Side-chain replacements in a minibinder against an IrrE N-terminal-like domain-containing protein

Target, from Cyclobacteriaceae (possibly one domain of the protein): MNYQDQILSFLKEIGIPTVSSTLDDSTFLPGLKIDKGTLFYDPEKLKYPGDLLHEAGHIALMTKEEKETIAGNVKEFRPPGQDNEMGVMCWTYAALVHLGLPPEVVFHPDGYKGDSEMLIMEYTNGQYRGLPLLVWMELCDYETFPKMKKWIRS

Starting minibinder, 80 residues: KISKRELKKILKKKMERYPGRNPLNFLKGDNAGYLLALLADMYLQMPPEDGSSDPDRLAVVIEIDSFTKEELKEVVKEVV

Predicted starting complex, target first:
Amino acid sequence: MNYQDQILSFLKEIGIPTVSSTLDDSTFLPGLKIDKGTLFYDPEKLKYPGDLLHEAGHIALMTKEEKETIAGNVKEFRPPGQDNEMGVMCWTYAALVHLGLPPEVVFHPDGYKGDSEMLIMEYTNGQYRGLPLLVWMELCDYETFPKMKKWIRS
Amino acid sequence: KISKRELKKILKKKMERYPGRNPLNFLKGDNAGYLLALLADMYLQMPPEDGSSDPDRLAVVIEIDSFTKEELKEVVKEVV
């Protein structure tokens, strides 16, 4: 089973809706679109299967209100300094560990403003950026992370 | 135990990085816990690399989470 199939199976298991469709070139990320709590992906345009996990992390951390209103680039709907990006990175790391995937699947060289190697080093050495946000959302505990109690914010 | 003075330093660093946000807005609702989580995450980003391997970093994060809304309010008012 390739990484994409493992990720899609995981997202289905935890209850994040995914839809395969044809997407044009206007999407913020190639081959990916969030619309009202559903993750749309274009298999022909998706370069990095780990981007499925990252975008799914944004859906996972949305409030019910955000799921009803947010489409496209999630950061455009949030106040400056309140995007969940750190929490999403931490969430995706927990998912990588859960699935037994290499960290490079998500923290790939074309992402994270060139910081992927630093992020991999930090997470694998226990420097869990975003963990306080996940604990505040009641998704996990400090003492047992990267083991998650829940994957979806209530 | 982390002191109010230490939490104040973390808050100042957060305000430097995100200058458009007034932290008093978090205290008007049930968002004090969210602000504490943001400050705990800021702490994880702050220490110089020579201090980044301190085995007590998680303990400090937990101590930040233990601040009351009233204690947090005192810290915020000293900075804002």

The site on the target includes Pro80 to Met86, Asn125 to Leu133, Trp136 and Tyr142. At the start, binder helix 3 lies against the target's helical residues Pro132, Leu133 and Trp136. Binder helix 4 meets target loop residues Gln127 and Tyr142, and a binder loop reaches target Gly81 and Gln82.

All structures and binding outcomes here come from a prediction model, not from experiment. Each trial is made in, and compared with, the parent sequence, meaning the best design so far.

1. Q: Binder Gly33, in helix 3, only grazes target Trp136. What does G33V do?

A: The variant is predicted to bind far worse, and the model cannot place it reliably. Valine branches close to the backbone, which may suit this helical position poorly. Gly33 stays.

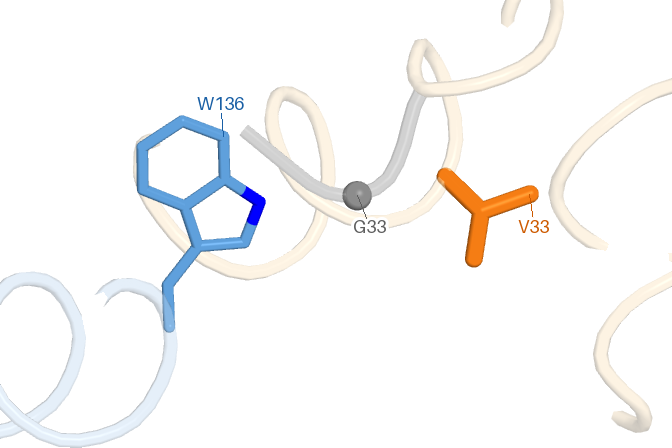
G33V beside target Trp136, with the old residue in gray, the new one in orange and the target in blue. Each close-up shows one of several predicted models, with close polar atoms joined by dashes; the discussion ignores those that don't recur across predictions.

2. Q: Binder Arg57, in helix 4, hydrogen-bonds to target Gln127. How does R57H fare?

A: Predicted binding is far worse, so Arg57 remains. No dependable pose emerges, but histidine is probably too short to make arginine's hydrogen bond.

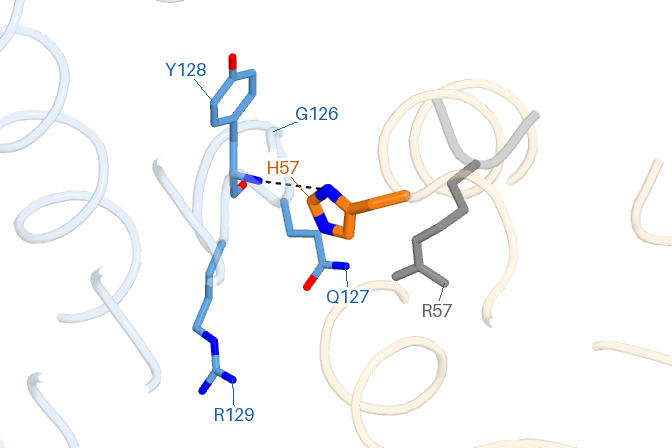
R57H with target Gly126, Gln127, Tyr128 and Arg129.

3. Q: In binder helix 4, Val61 and Asp65 both rest against target Tyr142, and Asp65 also hydrogen-bonds to it. What follows from V61A/D65Q?

A: The pair is predicted to bind far better and gives the new parent sequence. Both positions keep their contacts with Tyr142, while Gln65 also touches target Pro132 and hydrogen-bonds to its backbone. Elsewhere, binder Lys14 gains a hydrogen bond to the backbone of target Gly81. The longer glutamine, able to donate hydrogen bonds, plausibly bridges two parts of the site, though neither replacement is tested alone.

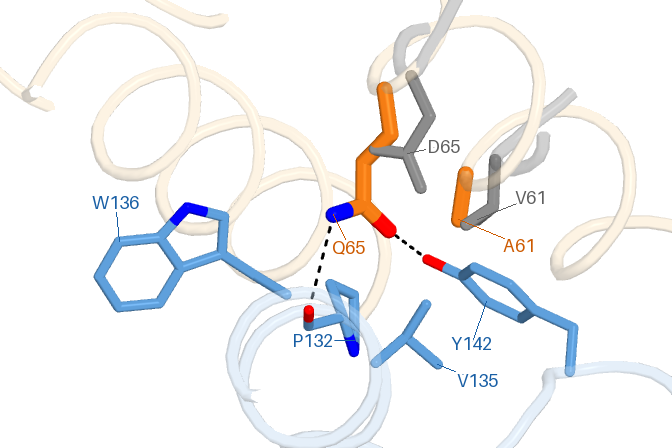
V61A/D65Q with target Pro132, Val135, Trp136 and Tyr142.

4. Q: Binder Asp54, in helix 4, has no consistent contact with the target. What is the effect of D54P?

A: The design is predicted to bind better, and Pro54 is carried forward. Its ring lies against target Gly126 and Gln127. The added contact may explain the gain, and proline may also stiffen the early part of the helix.

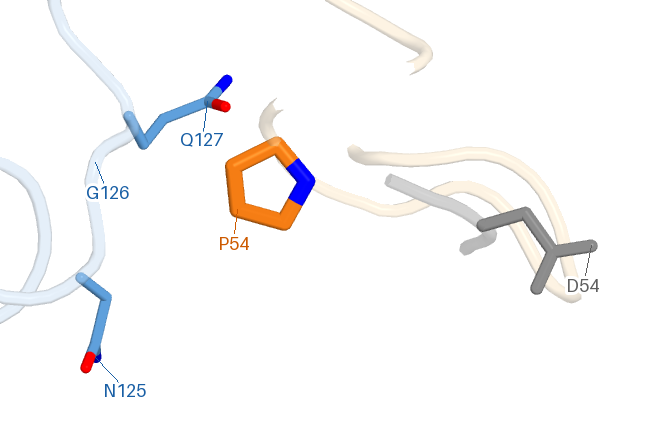
D54P near target Asn125, Gly126 and Gln127, with the old binder laid onto the new pose.

5. Q: Binder Leu44, in helix 3, sits against target Pro132. What happens with L44Y?

A: Far worse binding is predicted, and Leu44 is kept. Tyr44 meets target Gln127 and Tyr128 instead. Binder Lys14, Pro54 and Leu58 lose their contacts with target Gly81, Gly126 and Tyr128, respectively, suggesting that the larger ring disturbs the wider fit.

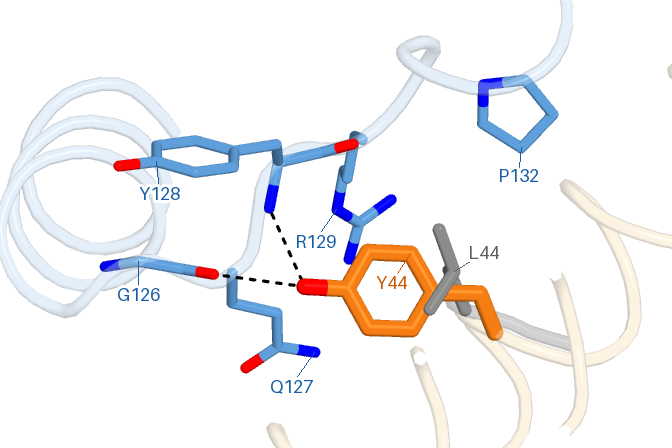
L44Y with target Gln127, Tyr128, Arg129 and Pro132.

6. Q: Binder Asp41, in helix 3, touches target Met86 and Pro132 and hydrogen-bonds to the backbone of target Gly130. How does D41K compare?

A: It is predicted to bind far worse, with no trustworthy pose, and is dropped. Aspartate probably accepts its hydrogen bond from a backbone NH, which the long, positive lysine side chain cannot do.

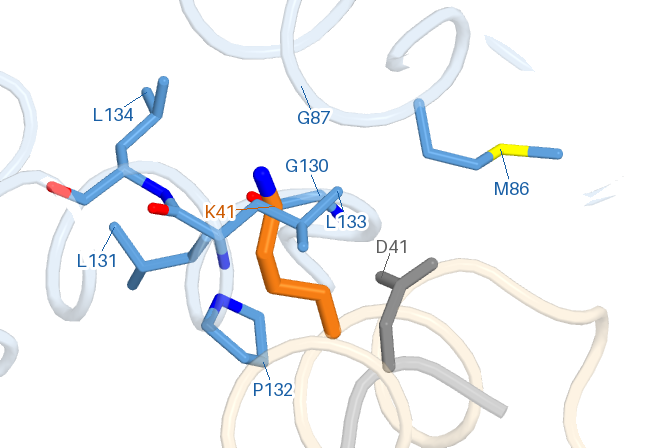
D41K laid onto the parent's pose, near target Met86, Gly130, Pro132 and Leu133.

7. Q: Binder Asp41 has those same contacts, while binder Arg57 now only brushes target Gln127. What does D41I/R57H do?

A: This variant is predicted to bind far worse, leaving the parent sequence unchanged. Its placement is uncertain. Isoleucine's side chain cannot hydrogen-bond to target Gly130, but R57H is harmful alone in trial 2, so the loss cannot be assigned to D41I.

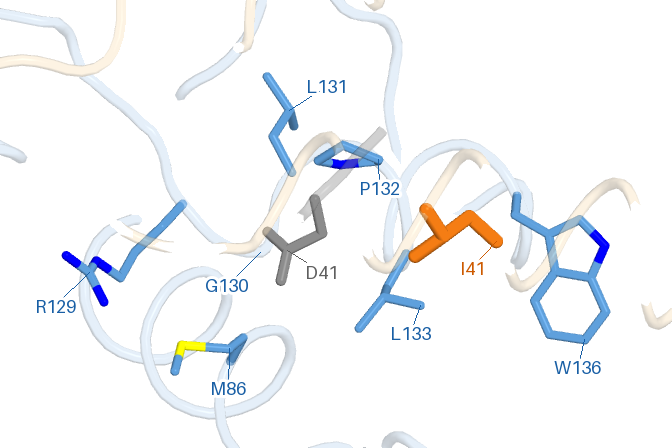
D41I laid onto the parent's pose, near target Met86, Arg129, Gly130 and Pro132.

8. Q: In binder helix 3, Leu38 contacts target Leu133 and Ala40 contacts target Pro132. What comes of L38W/A40I?

A: The prediction is for far worse binding, and neither replacement is kept. Ile40 still meets Pro132, but Trp38 only skims target Met86, and the binder shifts. Binder Asp30, Asn31 and Tyr34 pick up contacts with target Trp136, Gln82 and Asn84, respectively. Meanwhile binder Lys14 and Tyr18 lose target Gly81, and binder Phe26 loses Gln82. Extra bulk at either position may force the move.

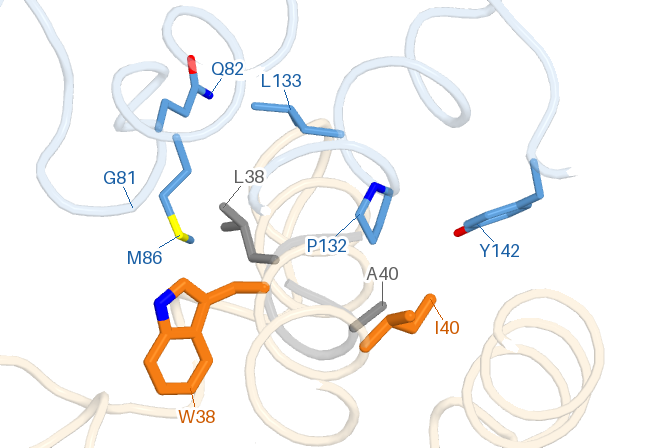
L38W/A40I with target Gly81, Gln82, Met86, Pro132 and Leu133.

9. Q: The methyl group of binder Ala40 lies against target Pro132. How does A40F fare?

A: With phenylalanine, the design is predicted to bind far worse and finds no convincing pose. Helix 3 probably passes too close to Pro132 to admit a ring here. Ala40 stays.

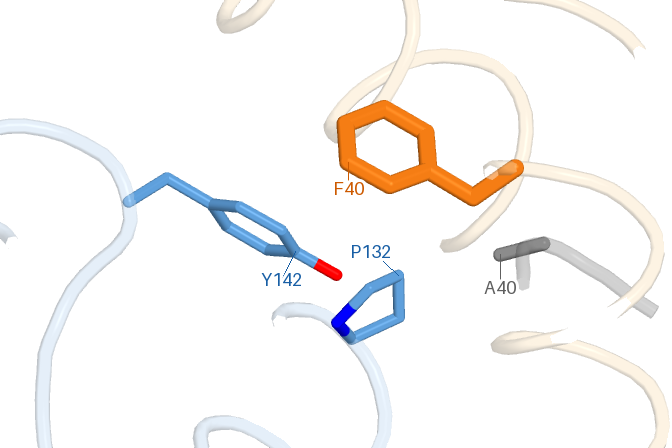
A40F with target Pro132 and Tyr142.

10. Q: Binder Tyr34, in helix 3, rests on target Leu133 and Trp136. What does Y34L change?

A: Predicted binding is about the same, and the parent sequence stands. Leu34 keeps the Trp136 contact but not the one with Leu133, so a nonpolar surface against the tryptophan may be enough.

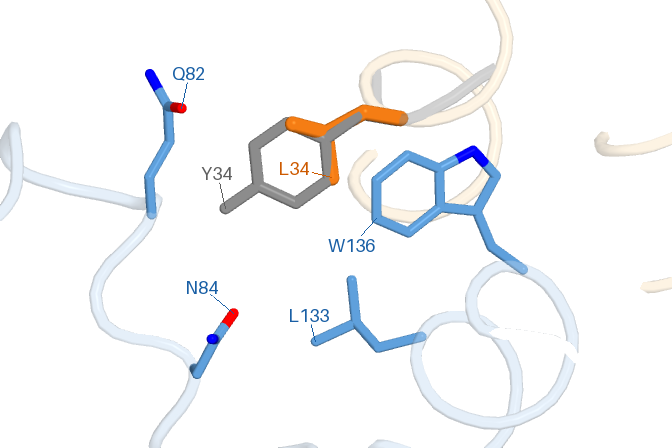
Y34L with target Gln82, Asn84, Leu133 and Trp136.

11. Q: Binder Gln45, in helix 3, touches target Met86. What is the result of Q45Y?

A: The variant is predicted to bind worse and is set aside. Tyr45 lies against target Arg129 instead, and binder Lys14 loses its hydrogen bond to target Gly81. A rigid ring may fit beside Met86 less readily than flexible glutamine.

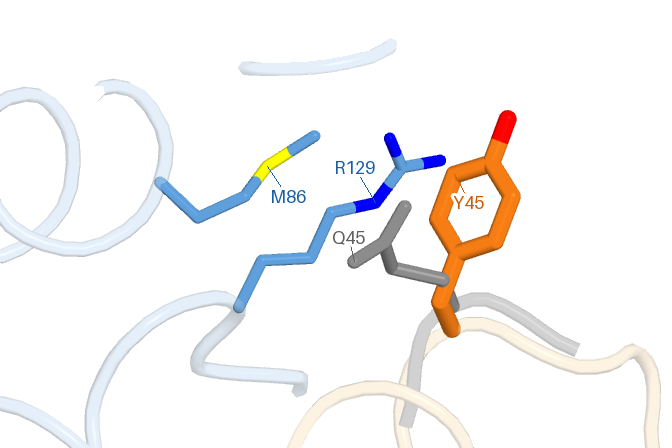
Q45Y with target Met86 and Arg129.

12. Q: Binder Gly33 grazes target Trp136, and binder Leu58, in helix 4, contacts target Tyr128 and Tyr142. What happens with G33Y/L58V?

A: Binding is predicted to be far worse, so both are dropped. Tyr33 rests on Trp136, while Val58 reaches only Tyr142. Binder Lys14, Gln45 and Pro54 lose their contacts with target Gly81, Met86 and Gly126, respectively. The added ring, the shorter valine or both could be responsible.

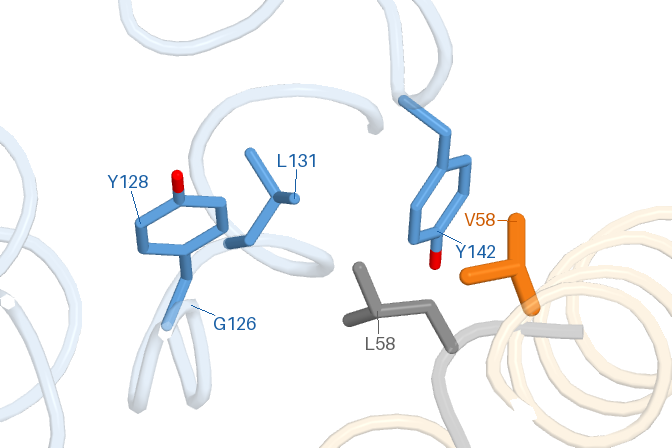
L58V with target Gly126, Tyr128, Leu131 and Tyr142.

13. Q: Binder Arg21, in a loop, lies against target Gln82. How does R21F compare?

A: It is predicted to bind better and becomes the parent sequence. Phe21 makes only glancing contact with target Pro80 and Gly81. Binder Lys14 now packs against Gly81 and binder Arg57 hydrogen-bonds to target Gln127, although binder Tyr34 loses target Leu133 and binder Ala37 loses target Pro132. The ring's own contacts do not explain the gain, which may be indirect.

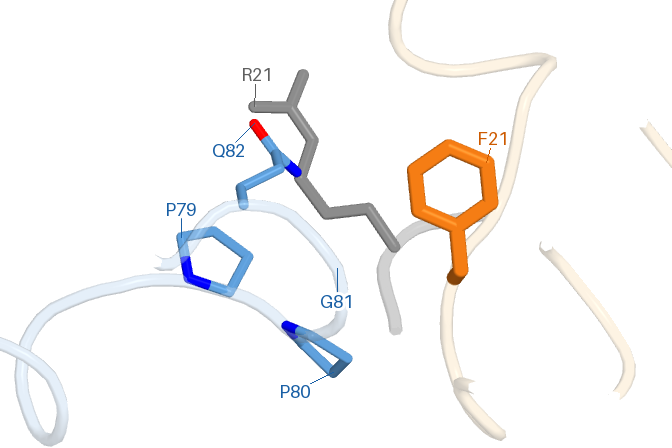
R21F with target Pro79, Pro80, Gly81 and Gln82.

14. Q: Binder Ile62, in helix 4, leans on target Tyr142. What does I62V do?

A: The two designs are predicted to bind about equally well, and Ile62 remains. Valine still reaches Tyr142, so isoleucine's extra carbon seems to add little.

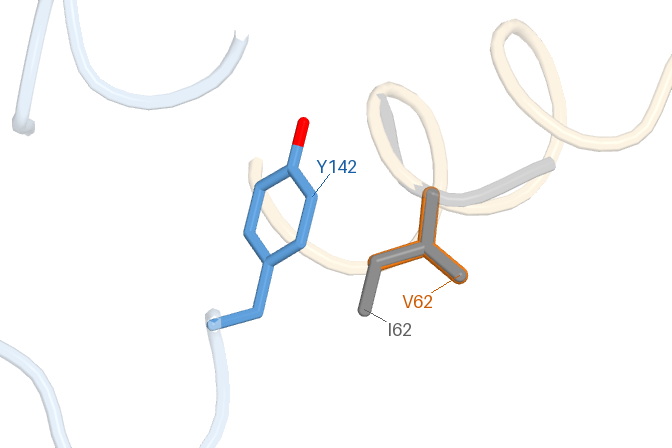
I62V with target Tyr142.

15. Q: In the present parent sequence, binder Tyr34 contacts target Gln82 and Trp136. How does Y34L fare in this setting?

A: Predicted binding is essentially unchanged, and Tyr34 is retained. Leu34 touches only Trp136, while binder Ala37 regains target Pro132. As in trial 10, tyrosine's ring and hydroxyl appear dispensable.

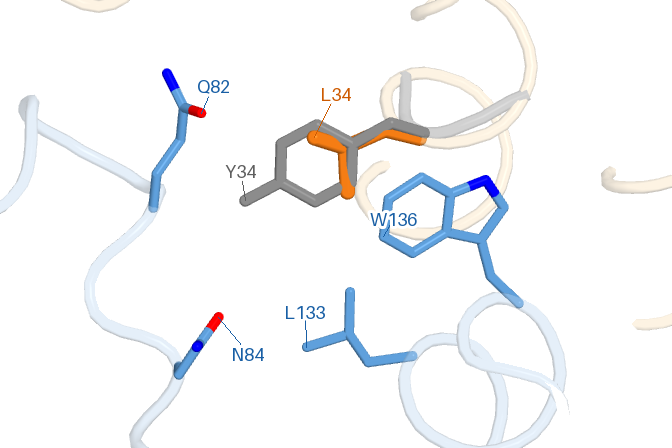
Y34L in the Phe21 background, with target Gln82, Asn84, Leu133 and Trp136.

16. Q: Binder Gly33 still has only faint contact with target Trp136. What follows from G33M?

A: The variant is predicted to bind about as well as the parent sequence, which stays. Met33 likewise just brushes Trp136, and binder Ala37 loses target Leu133. Flexible, unbranched methionine may be easier to accommodate than valine, although the two are tried in different parent sequences.

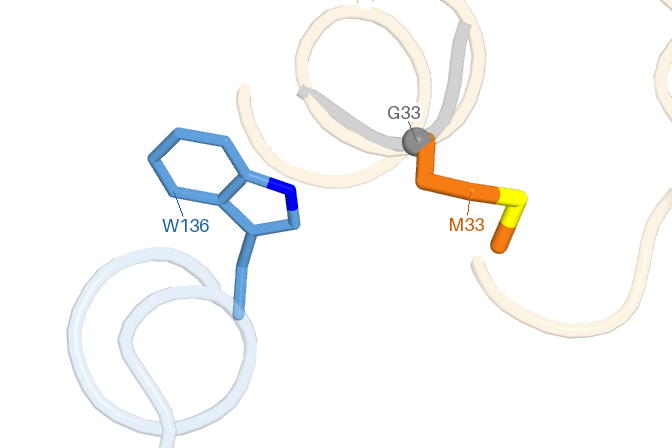
G33M with target Trp136.

17. Q: Binder Arg57 both lies against target Gln127 and hydrogen-bonds to it. What is the effect of R57Y?

A: Worse binding is predicted, so arginine is kept. Tyr57 touches Gln127 without the hydrogen bond. Binder Pro54 loses target Gly126, while binder Ala37 gains target Pro132. Together with R57H, this suggests that a ring cannot match arginine's flexible reach to a polar partner.

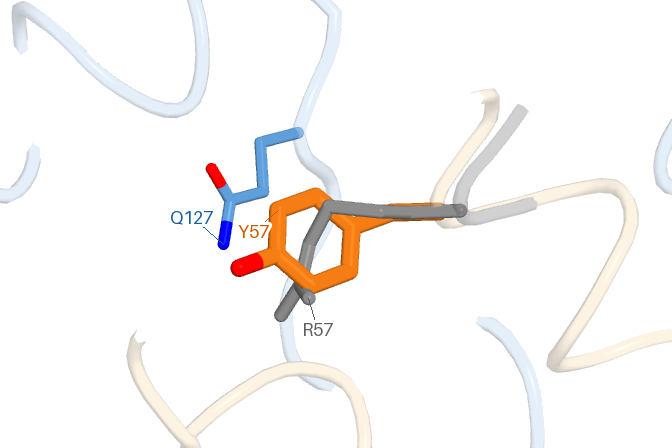
R57Y with target Gln127.

The best design overall comes from trial 13. It carries R21F/D54P/V61A/D65Q, has a confidently modelled interface and is predicted to bind far better than the start.

Final sequence: KISKRELKKILKKKMERYPGFNPLNFLKGDNAGYLLALLADMYLQMPPEDGSSPPDRLAVAIEIQSFTKEELKEVVKEVV

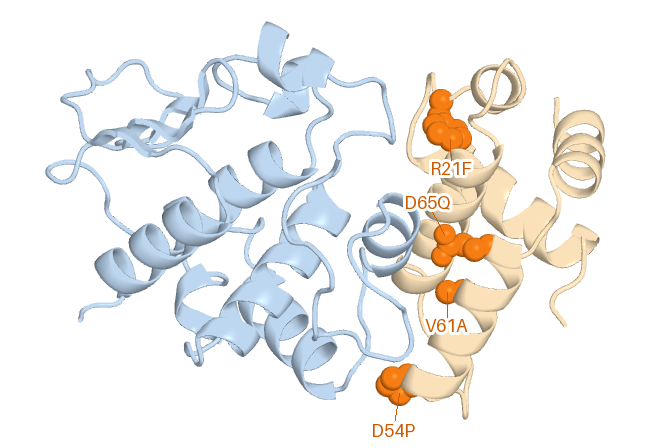
The whole final complex, with the target in pale blue, the binder in pale orange and the side chains that differ from the start as orange spheres.

The predictions favor a binder whose helix 3 fits closely over target Pro132, Leu133 and Trp136. That means a small side chain at binder position 40, aspartate at 41 for the backbone of target Gly130, leucine at 44 and flexible glutamine at 45. Binder Ala37 and Leu38 add nonpolar contact, though neither is varied alone, and position 34 takes tyrosine or leucine.

On helix 4, they favor Pro54 against target Gly126, Arg57 bonded to target Gln127, and Ala61 paired with a Gln65 that links target Pro132 and Tyr142. Binder Leu58 covers target Tyr128, and isoleucine or valine serves at 62. Near target Pro80 to Gln82, binder Lys14, Tyr18 and Phe26 supply contacts, and phenylalanine is preferred to arginine at 21.

The predictions argue against aromatic rings at binder positions 40, 44, 45 and 57, lysine at 41 and valine at 33. D41I/R57H, L38W/A40I and G33Y/L58V are disfavored as pairs. On helix 3, no larger side chain tried improves predicted binding, and new contacts made there often come with losses elsewhere.